Substitutions in an antibody Fv modelled against adenosylmethionine decarboxylase

The starting design is an antibody Fv that sits across a helical surface of adenosylmethionine decarboxylase and the loops beside it.

Target: MARIQAIIGLIKDCSLEKLENIALMEGMLEKAAKLMDLTLLKTVSHKFSPQGLTAVALLAESHIAIHTYPEENSIFVEVMSCGRGDAKKVLEFMENMLGGKAEIVLDKIIGGE

Starting design: VH: QVQLVQSGAEVKKPGASVKVSCKASGYTFTDYAIHWVRQAPGQGLEWMGYIFAKYRRTKYNEKFRGKATMTSDTSASTAYMELSSLRSDDTAVYYCARNEKDKVSFAYWGQGTTVTVSS VL: DIVMTQSPSTLSASVGDRVTITCKASQDIDDMLAWYQQKPGKAPKLLISDTSNLESGVPSRFSGSGSGTEFTLTISSLQPDDFATYFCQQYFSNQRTFGQGTKLEIK

In silico complex, binder last:
């Protein structure tokens, strides 16, 4: 049976200049995929007016989504993974890169029996 | 074209303060942070912090917290950096800088403002 | 803070030489490193972003490589205009730091 880890994190106190940078956010998703040893297939993103962006990385059998809230110095991160990667390491990487502090809001294992 | 033009050189005595300006043109001032970088004579570069006018937010290098105060005047498209309680080791060239549109590296720099602190 | 250590501190070379400048980070900074050139009395000039991305208008004789903790700037055939001081900078952490600089002098 397939084993899926679902993690939702909130990273607070992030670098505002980084949250505003769409290319950096897309690059962060690419690096996160590599950290989980998963293949990045496609990234889709949209930057909102006056602020904030949403980006989704489609991975082989999984995904990573982010929603930035620059006005609150924060980012929501959603990781769903069927692979070998440790999704918690993704949050640690993003926390360090963005200078924030990550809080895991949801961590569930689905299936695996 | 993006330009950052800084105020002129300053000579100050120890204990005084100085306010350096950085006037931006060629883009929407509120869309980018303005960073400050210092270079003491014959030394390397030190990042001091930034101000992001859109969000009225600042971030300081901890080394300069309490020494530097960064502000902005959006109507004048101008960032300011004030140094307080000046000491001789505050003698340096101070640059403002802005990142490239799609990167966080500093593509645009002011010409620098020399601050000399001497008795 | 992430310490960036450049080597050598000073490099003497001739026009036409291939030169390499190294930057070592005290921790993994992924590829989040830039290279700047600075001439006396002038502001720094951005050469390379994200380890290897050449800035527009920078001659192709400049190149960058590396990852993690070790990075290099290479000038494949040194020109008279290239004699300057070179700095690396990391922006992986929110406390950006520069290397101490490498002065490239004419031999």
């Amino acid at each position: 049976m397939a084993r899926i880890q679902a993690i939702i994190g909130l990273i607070k106190d992030c670098s505002l200049e980084k949250l505003e940078n769409i290319a950096l956010m897309e690059g962060m998703l690419e690096k996160a995929a590599k950290l989980m040893d998963l293949t990045l297939l496609k990234t889709v993103s949209h930057k909102f007016s006056p602020q904030g962006l949403t980006a989704v990385a489609l991975l082989a059998e999984s995904h990573i989504a982010i929603h930035t809230y620059p006005e609150e110095n924060s980012i929501f991160v959603e990781v769903m993974s069927c692979g070998r990667g440790d999704a918690k390491k993704v949050l640690e990487f993003m926390e360090n890169m963005l200078g924030g502090k990550a809080e895991i809001v949801l961590d569930k294992i689905i299936g695996g029996e | 074209q993006v330009q950052l033009v800084q105020s002129g050189a300053e000579v100050k005595k120890p204990g005084a303060s100085v306010k350096v300006s950085c006037k931006a043109s060629g883009y929407t001032f509120t869309d980018y942070a303005i960073h400050w970088v210092r270079q003491a004579p014959g030394q390397g570069l030190e990042w001091m912090g930034y101000i992001f006018a859109k969000y009225r937010r600042t971030k300081y290098n901890e080394k300069f917290r309490g020494k530097a105060t960064m502000t902005s005047d959006t109507s004048a498209s101008t960032a300011y950096m004030e140094l307080s309680s000046l000491r001789s080791d505050d003698t340096a060239v101070y640059y403002c800088a802005r990142n490239e549109k799609d990167k966080v590296s500093f593509a645009y720099w002011g010409q620098g403002t020399t601050v000399t602190v001497s008795s | 803070d992430i310490v960036m250590t450049q080597s050598p501190s000073t490099l003497s070379a001739s026009v036409g030489d291939r030169v390499t400048i190294t930057c070592k980070a005290s921790q993994d900074i992924d590829d989040m490193l830039a290279w700047y050139q600075q001439k006396p009395g002038k502001a720094p000039k951005l050469l390379i972003s994200d380890t290897s991305n050449l800035e527009s208008g920078v001659p192709s004789r400049f190149s960058g490589s590396g990852s993690g903790t070790e990075f290099t700037l290479t000038i494949s055939s040194l020109q008279p205009d290239d004699f300057a001081t070179y700095f690396c900078q990391q922006y992986f952490s929110n406390q950006r730091t520069f290397g101490q600089g490498t002065k490239l002098e004419i031999k």

Numbering runs sequentially along each chain; antibody residues are marked heavy-chain or light-chain, and unmarked residues are the target's. Heavy-chain CDR-H2 covers L16, E20 and neighbouring loops, while heavy-chain H35 and light-chain R96 converge on E17. The light-chain loops also reach K18, K31 and M97. All structures and binding effects described here are predicted by computation, and none has been measured. Each step is compared with the parent sequence, the best design up to that point.

1. Light-chain S93G removes a CDR-L3 side chain that only grazes K18. Predicted affinity increases, and the variant becomes the parent sequence. The glycine backbone hydrogen-bonds to K18, taking over from light-chain F92, and to the backbone of M97, while light-chain N94 gains contact with G99. Glycine probably lets the main chain approach more closely.

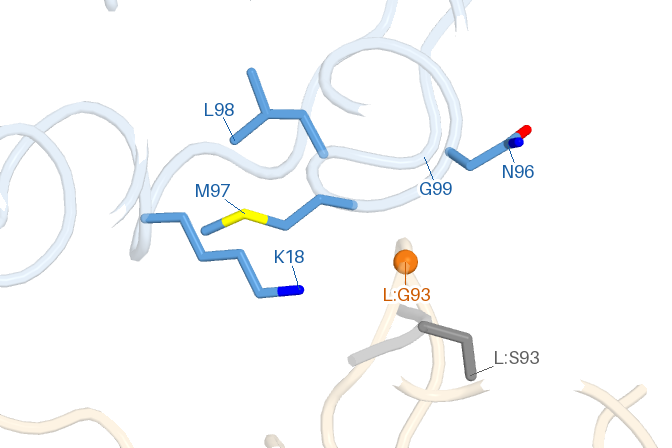
Light-chain S93G, with the old side chain gray, the new residue orange, and target K18 and N96 to G99 blue. Only one of the repeated predictions is pictured each time, with dashes for its possible hydrogen bonds; the text goes by what most predictions agree on, which may be fewer bonds.

2. Heavy-chain D102G replaces a CDR-H3 aspartate resting against A23. Predicted affinity decreases. Glycine merely brushes N21, A23 and L24, suggesting that the aspartate supplies useful contact or steadies the loop.

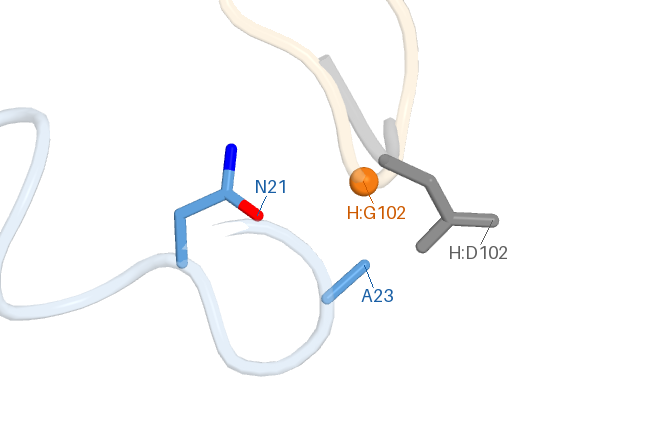
Heavy-chain D102G beside target N21 and A23.

3. Heavy-chain Y55R + light-chain R96L alters both chains. The tyrosine lies against L16, E20, Q51, P70 and E71 and hydrogen-bonds to E20; the arginine forms a salt bridge with E17. Predicted affinity decreases sharply, and the variant cannot be placed reliably on the target. Losing the broad aromatic contact, the charge pair, or both could be responsible.

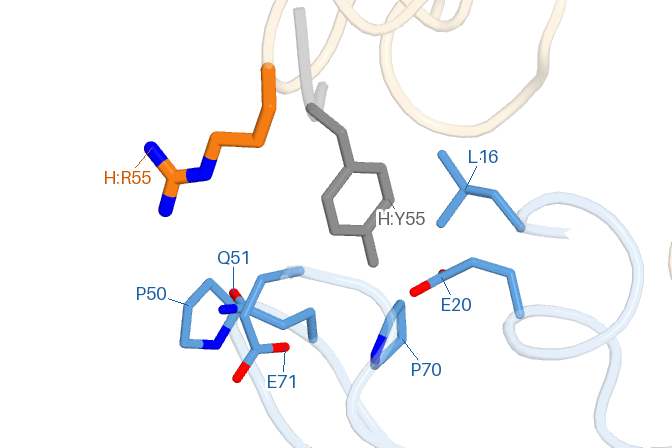
Heavy-chain Y55R, laid onto the earlier design's pose, with target L16, E20, Q51, P70 and E71.

4. Heavy-chain D102T + light-chain Y91R changes the aspartate on A23 and a CDR-L3 tyrosine whose backbone bonds to K18. A large decrease in predicted affinity follows. Both contacts survive, so they do not explain it. Arginine near K18 may be repelled, but neither substitution is isolated.

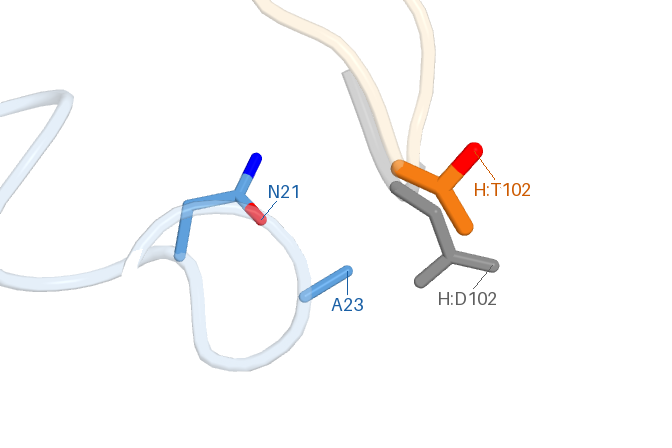
Heavy-chain D102T with target N21 and A23.

5. Heavy-chain N99P replaces a CDR-H3 asparagine in marginal contact with N21. Predicted affinity is essentially unchanged, and the parent sequence stays. Proline skims E17 and heavy-chain V104 settles against the same residue, without evident net benefit.

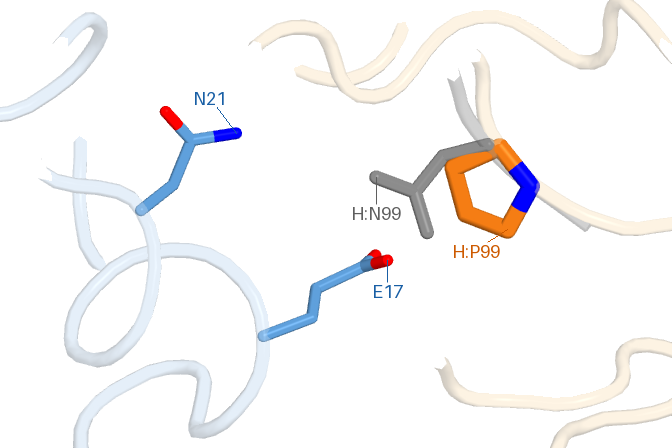
Heavy-chain N99P with target E17 and N21.

6. In heavy-chain Y50H + K103L, the outgoing tyrosine lightly touches L16 and E17, and the lysine's backbone hydrogen-bonds to N21. The pair decreases predicted affinity. Histidine makes no lasting contact and leucine only grazes N21, so either loss may contribute.

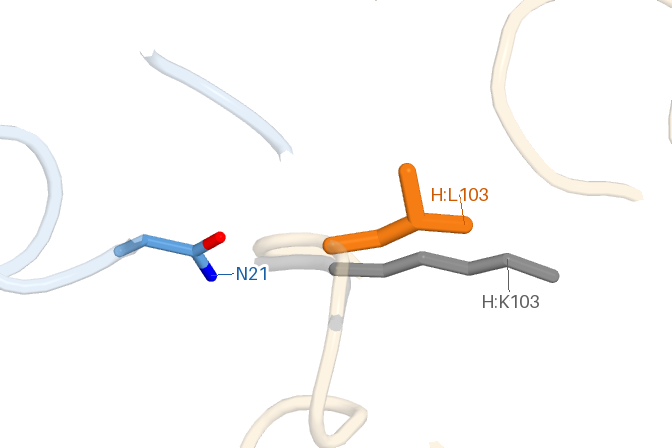
Heavy-chain K103L beside target N21.

7. Light-chain G93L puts a branched side chain on the residue whose backbone bonds to K18 and M97. Predicted affinity decreases greatly. No dependable binding arrangement emerges, consistent with there being little room where this loop meets the target.

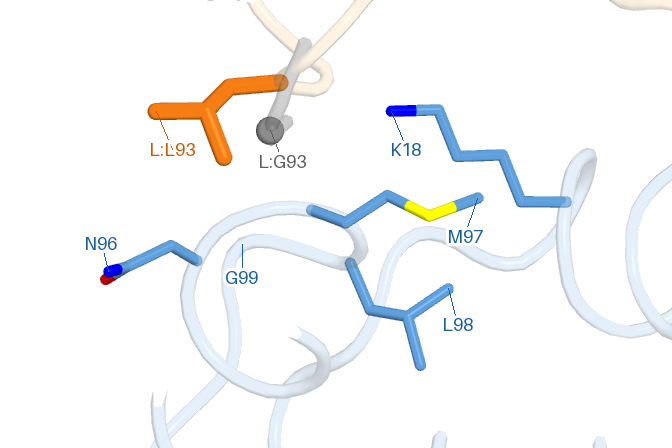
Light-chain G93L, laid onto the earlier design's pose, with target K18 and N96 to G99.

8. Heavy-chain N99P + light-chain M32E changes the asparagine near N21 and a CDR-L1 methionine lying against M97. Predicted affinity increases, and both substitutions enter the parent sequence. Glutamate keeps the M97 contact and adds a salt bridge with K18. Heavy-chain P99 again skims E17 and heavy-chain V104 meets it, while light-chain N94 loses G99. Since proline alone is neutral, the new charge pair is the likely source of the gain.

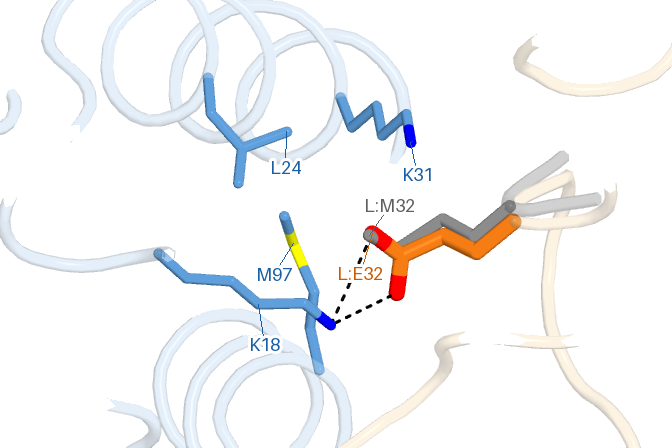
Light-chain M32E among target K18, L24, K31 and M97.

9. Heavy-chain D102R + light-chain D30L replaces the aspartate on A23 and another that forms a salt bridge with K31. The result is a decrease in predicted affinity. Arginine retains A23, and heavy-chain V104 reaches K18. Leucine trades K31 for target F93 and M97, while light-chain E32 and F92 lose M97. Hydrophobic contact may not repay the lost bridge, though arginine could also carry a cost.

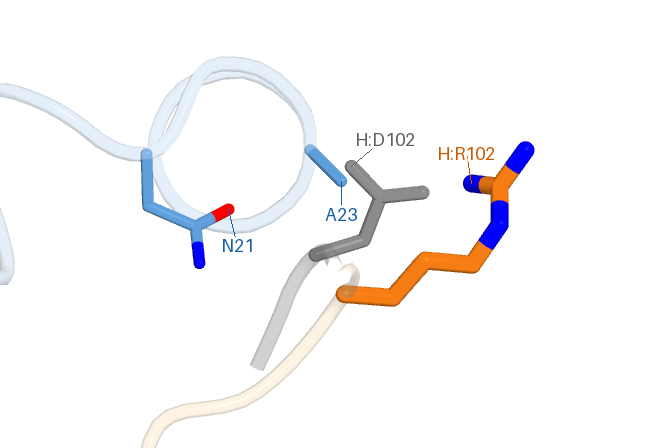
Heavy-chain D102R near target N21 and A23.

10. Heavy-chain Y50Q exchanges the CDR-H2 tyrosine that brushes L16 and E17. Predicted affinity holds about level, and the substitution is not kept. Glutamine grazes E17, and light-chain N94 gains a hydrogen bond to the D13 backbone. The ring appears dispensable in this background.

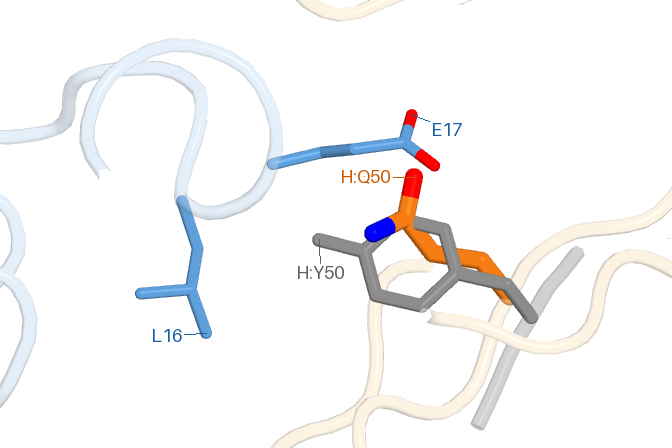
Heavy-chain Y50Q with target L16 and E17.

11. Light-chain G93Y + N94Y replaces the glycine bonded to K18 and M97 and the asparagine resting on S15. Predicted affinity decreases steeply. Light-chain Y93 lies on N96 and M97 without glycine's bonds, while light-chain Y94 bonds to the M97 backbone and touches L98 and G99. Heavy-chain contacts also shift, with gains at D13, L16 and N73 and losses at E20, P50 and Q51. The added bulk may displace the Fv as a whole.

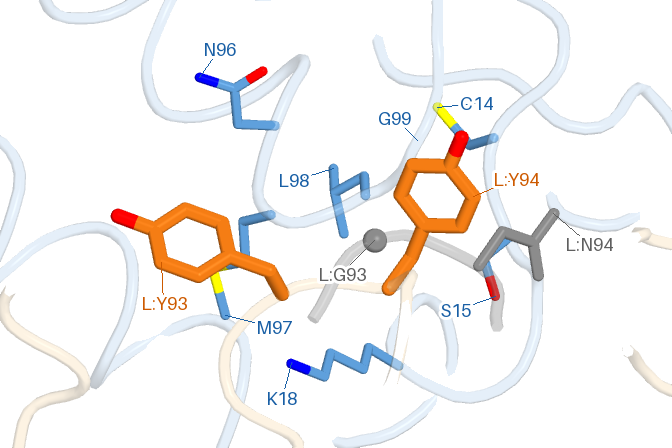
Light-chain G93Y + N94Y with target S15, K18 and N96 to G99.

12. Heavy-chain K54S + K103H removes two lysines. The first forms a salt bridge with E20, bonds to the P50 backbone and touches Q51; the second bonds through its backbone to N21. Predicted affinity decreases. Serine has no stable partner, histidine scarcely reaches N21, and heavy-chain D102 leaves A23. A new bond from heavy-chain R57 to the P70 backbone apparently fails to compensate.

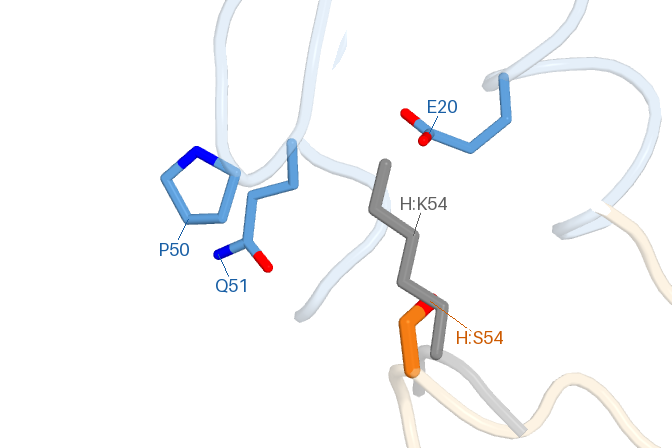
Heavy-chain K54S with target E20, P50 and Q51.

13. Heavy-chain K54S alone removes the lysine engaging E20, P50 and Q51. Again predicted affinity decreases. Serine makes no persistent contact and other contacts are unchanged, which suggests that lysine's reach and positive charge matter in their own right.

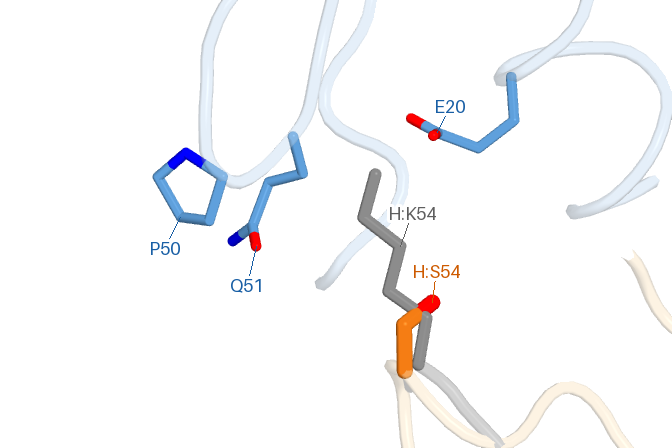
Heavy-chain K54S as a single substitution, beside target E20, P50 and Q51.

14. Heavy-chain Y50R + D102F changes the tyrosine near L16 and E17 and the aspartate on A23. There is a large decrease in predicted affinity. Arginine grazes L16 and phenylalanine keeps A23, so the contacts leave the size of the loss unexplained.

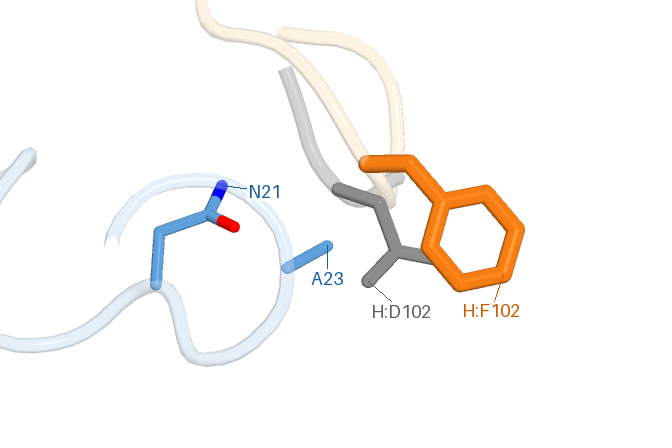
Heavy-chain D102F with target N21 and A23.

15. Light-chain E32R reverses the charge of the residue that pairs with K18 and touches M97. Predicted affinity decreases sharply, and the complex has no reliable modelled arrangement. Repulsion from K18 is plausible, since the predictions rank glutamate above neutral methionine and put arginine far below glutamate.

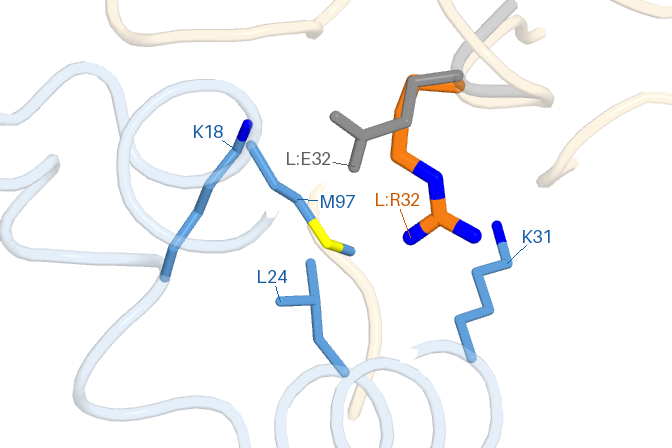
Light-chain E32R among target K18, L24, K31 and M97.

16. Heavy-chain R57K + V104M replaces an arginine that touches L16 and hydrogen-bonds to N73 and the E71 backbone, along with a valine lying on E17. Predicted affinity increases, and both are carried forward. Lysine preserves the arginine's contacts, methionine spans E17, K18 and L24, and heavy-chain A33, H35 and Y50 close against E17. The longer, flexible methionine probably fills space along the helix, although its effect is not separated from the lysine's.

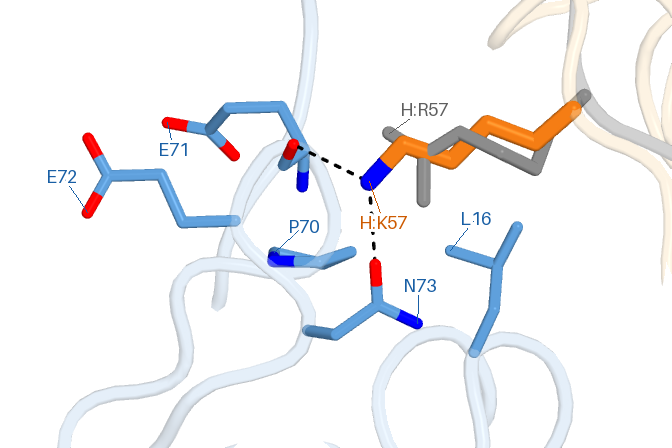
Heavy-chain R57K with target L16 and P70 to N73.

17. Light-chain G93F + N94T substitutes the glycine bonded to K18 and M97 and its neighbour on S15. Predicted affinity decreases by a wide margin. Threonine keeps S15, but phenylalanine only brushes K18 and N96, and heavy-chain H35 fits less closely against E17. Backbone bonds from light-chain F92 to K18 and heavy-chain K101 to N21 appear. Crowding at light-chain position 93 is the likeliest cause, given the effect of leucine there alone.

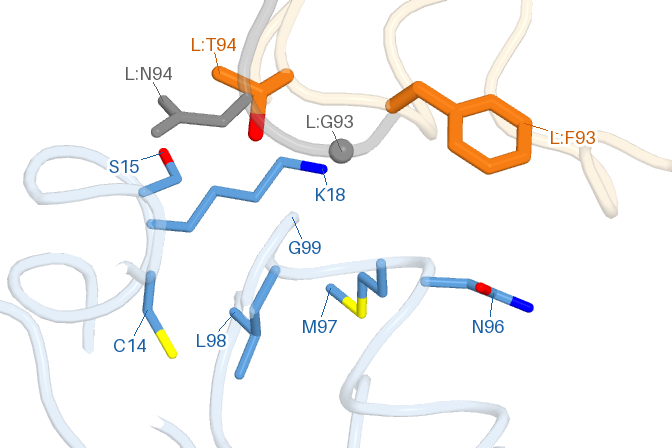
Light-chain G93F + N94T with target S15, K18 and N96 to G99.

The best design is that of step 16, combining heavy-chain R57K + N99P + V104M with light-chain M32E + S93G. Its predicted affinity is far above the starting design's, and its interface is modelled with confidence.

Final design: VH: QVQLVQSGAEVKKPGASVKVSCKASGYTFTDYAIHWVRQAPGQGLEWMGYIFAKYRKTKYNEKFRGKATMTSDTSASTAYMELSSLRSDDTAVYYCARPEKDKMSFAYWGQGTTVTVSS VL: DIVMTQSPSTLSASVGDRVTITCKASQDIDDELAWYQQKPGKAPKLLISDTSNLESGVPSRFSGSGSGTEFTLTISSLQPDDFATYFCQQYFGNQRTFGQGTKLEIK

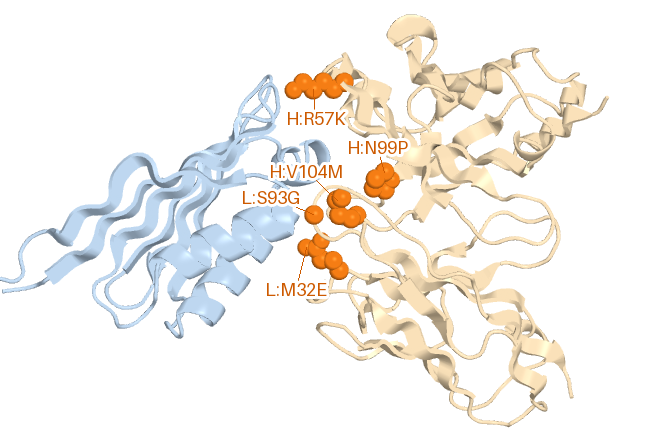
The final complex, with the target pale blue, the binder pale orange and side chains that differ from the start as orange spheres.

The predictions favor a binder that complements the charges on the target's helical face. E17 takes heavy-chain H35 and light-chain R96, while E20 takes a long, positive side chain at heavy-chain 54 and the tyrosine at heavy-chain 55, which joins heavy-chain F52 over L16. K18 favors an acid at light-chain 32, and K31 pairs with light-chain D30 and D31. Of these roles, only heavy-chain 54 and light-chain 32 are tested by single substitutions.

For close fit, the predictions favor glycine at light-chain 93, aspartate at heavy-chain 102, and methionine at heavy-chain 104 together with lysine at heavy-chain 57. Glutamine at heavy-chain 50 and proline at heavy-chain 99 are tolerated. The predictions argue against bulk at light-chain 93, positive charge beside K18, and giving up the existing salt bridges.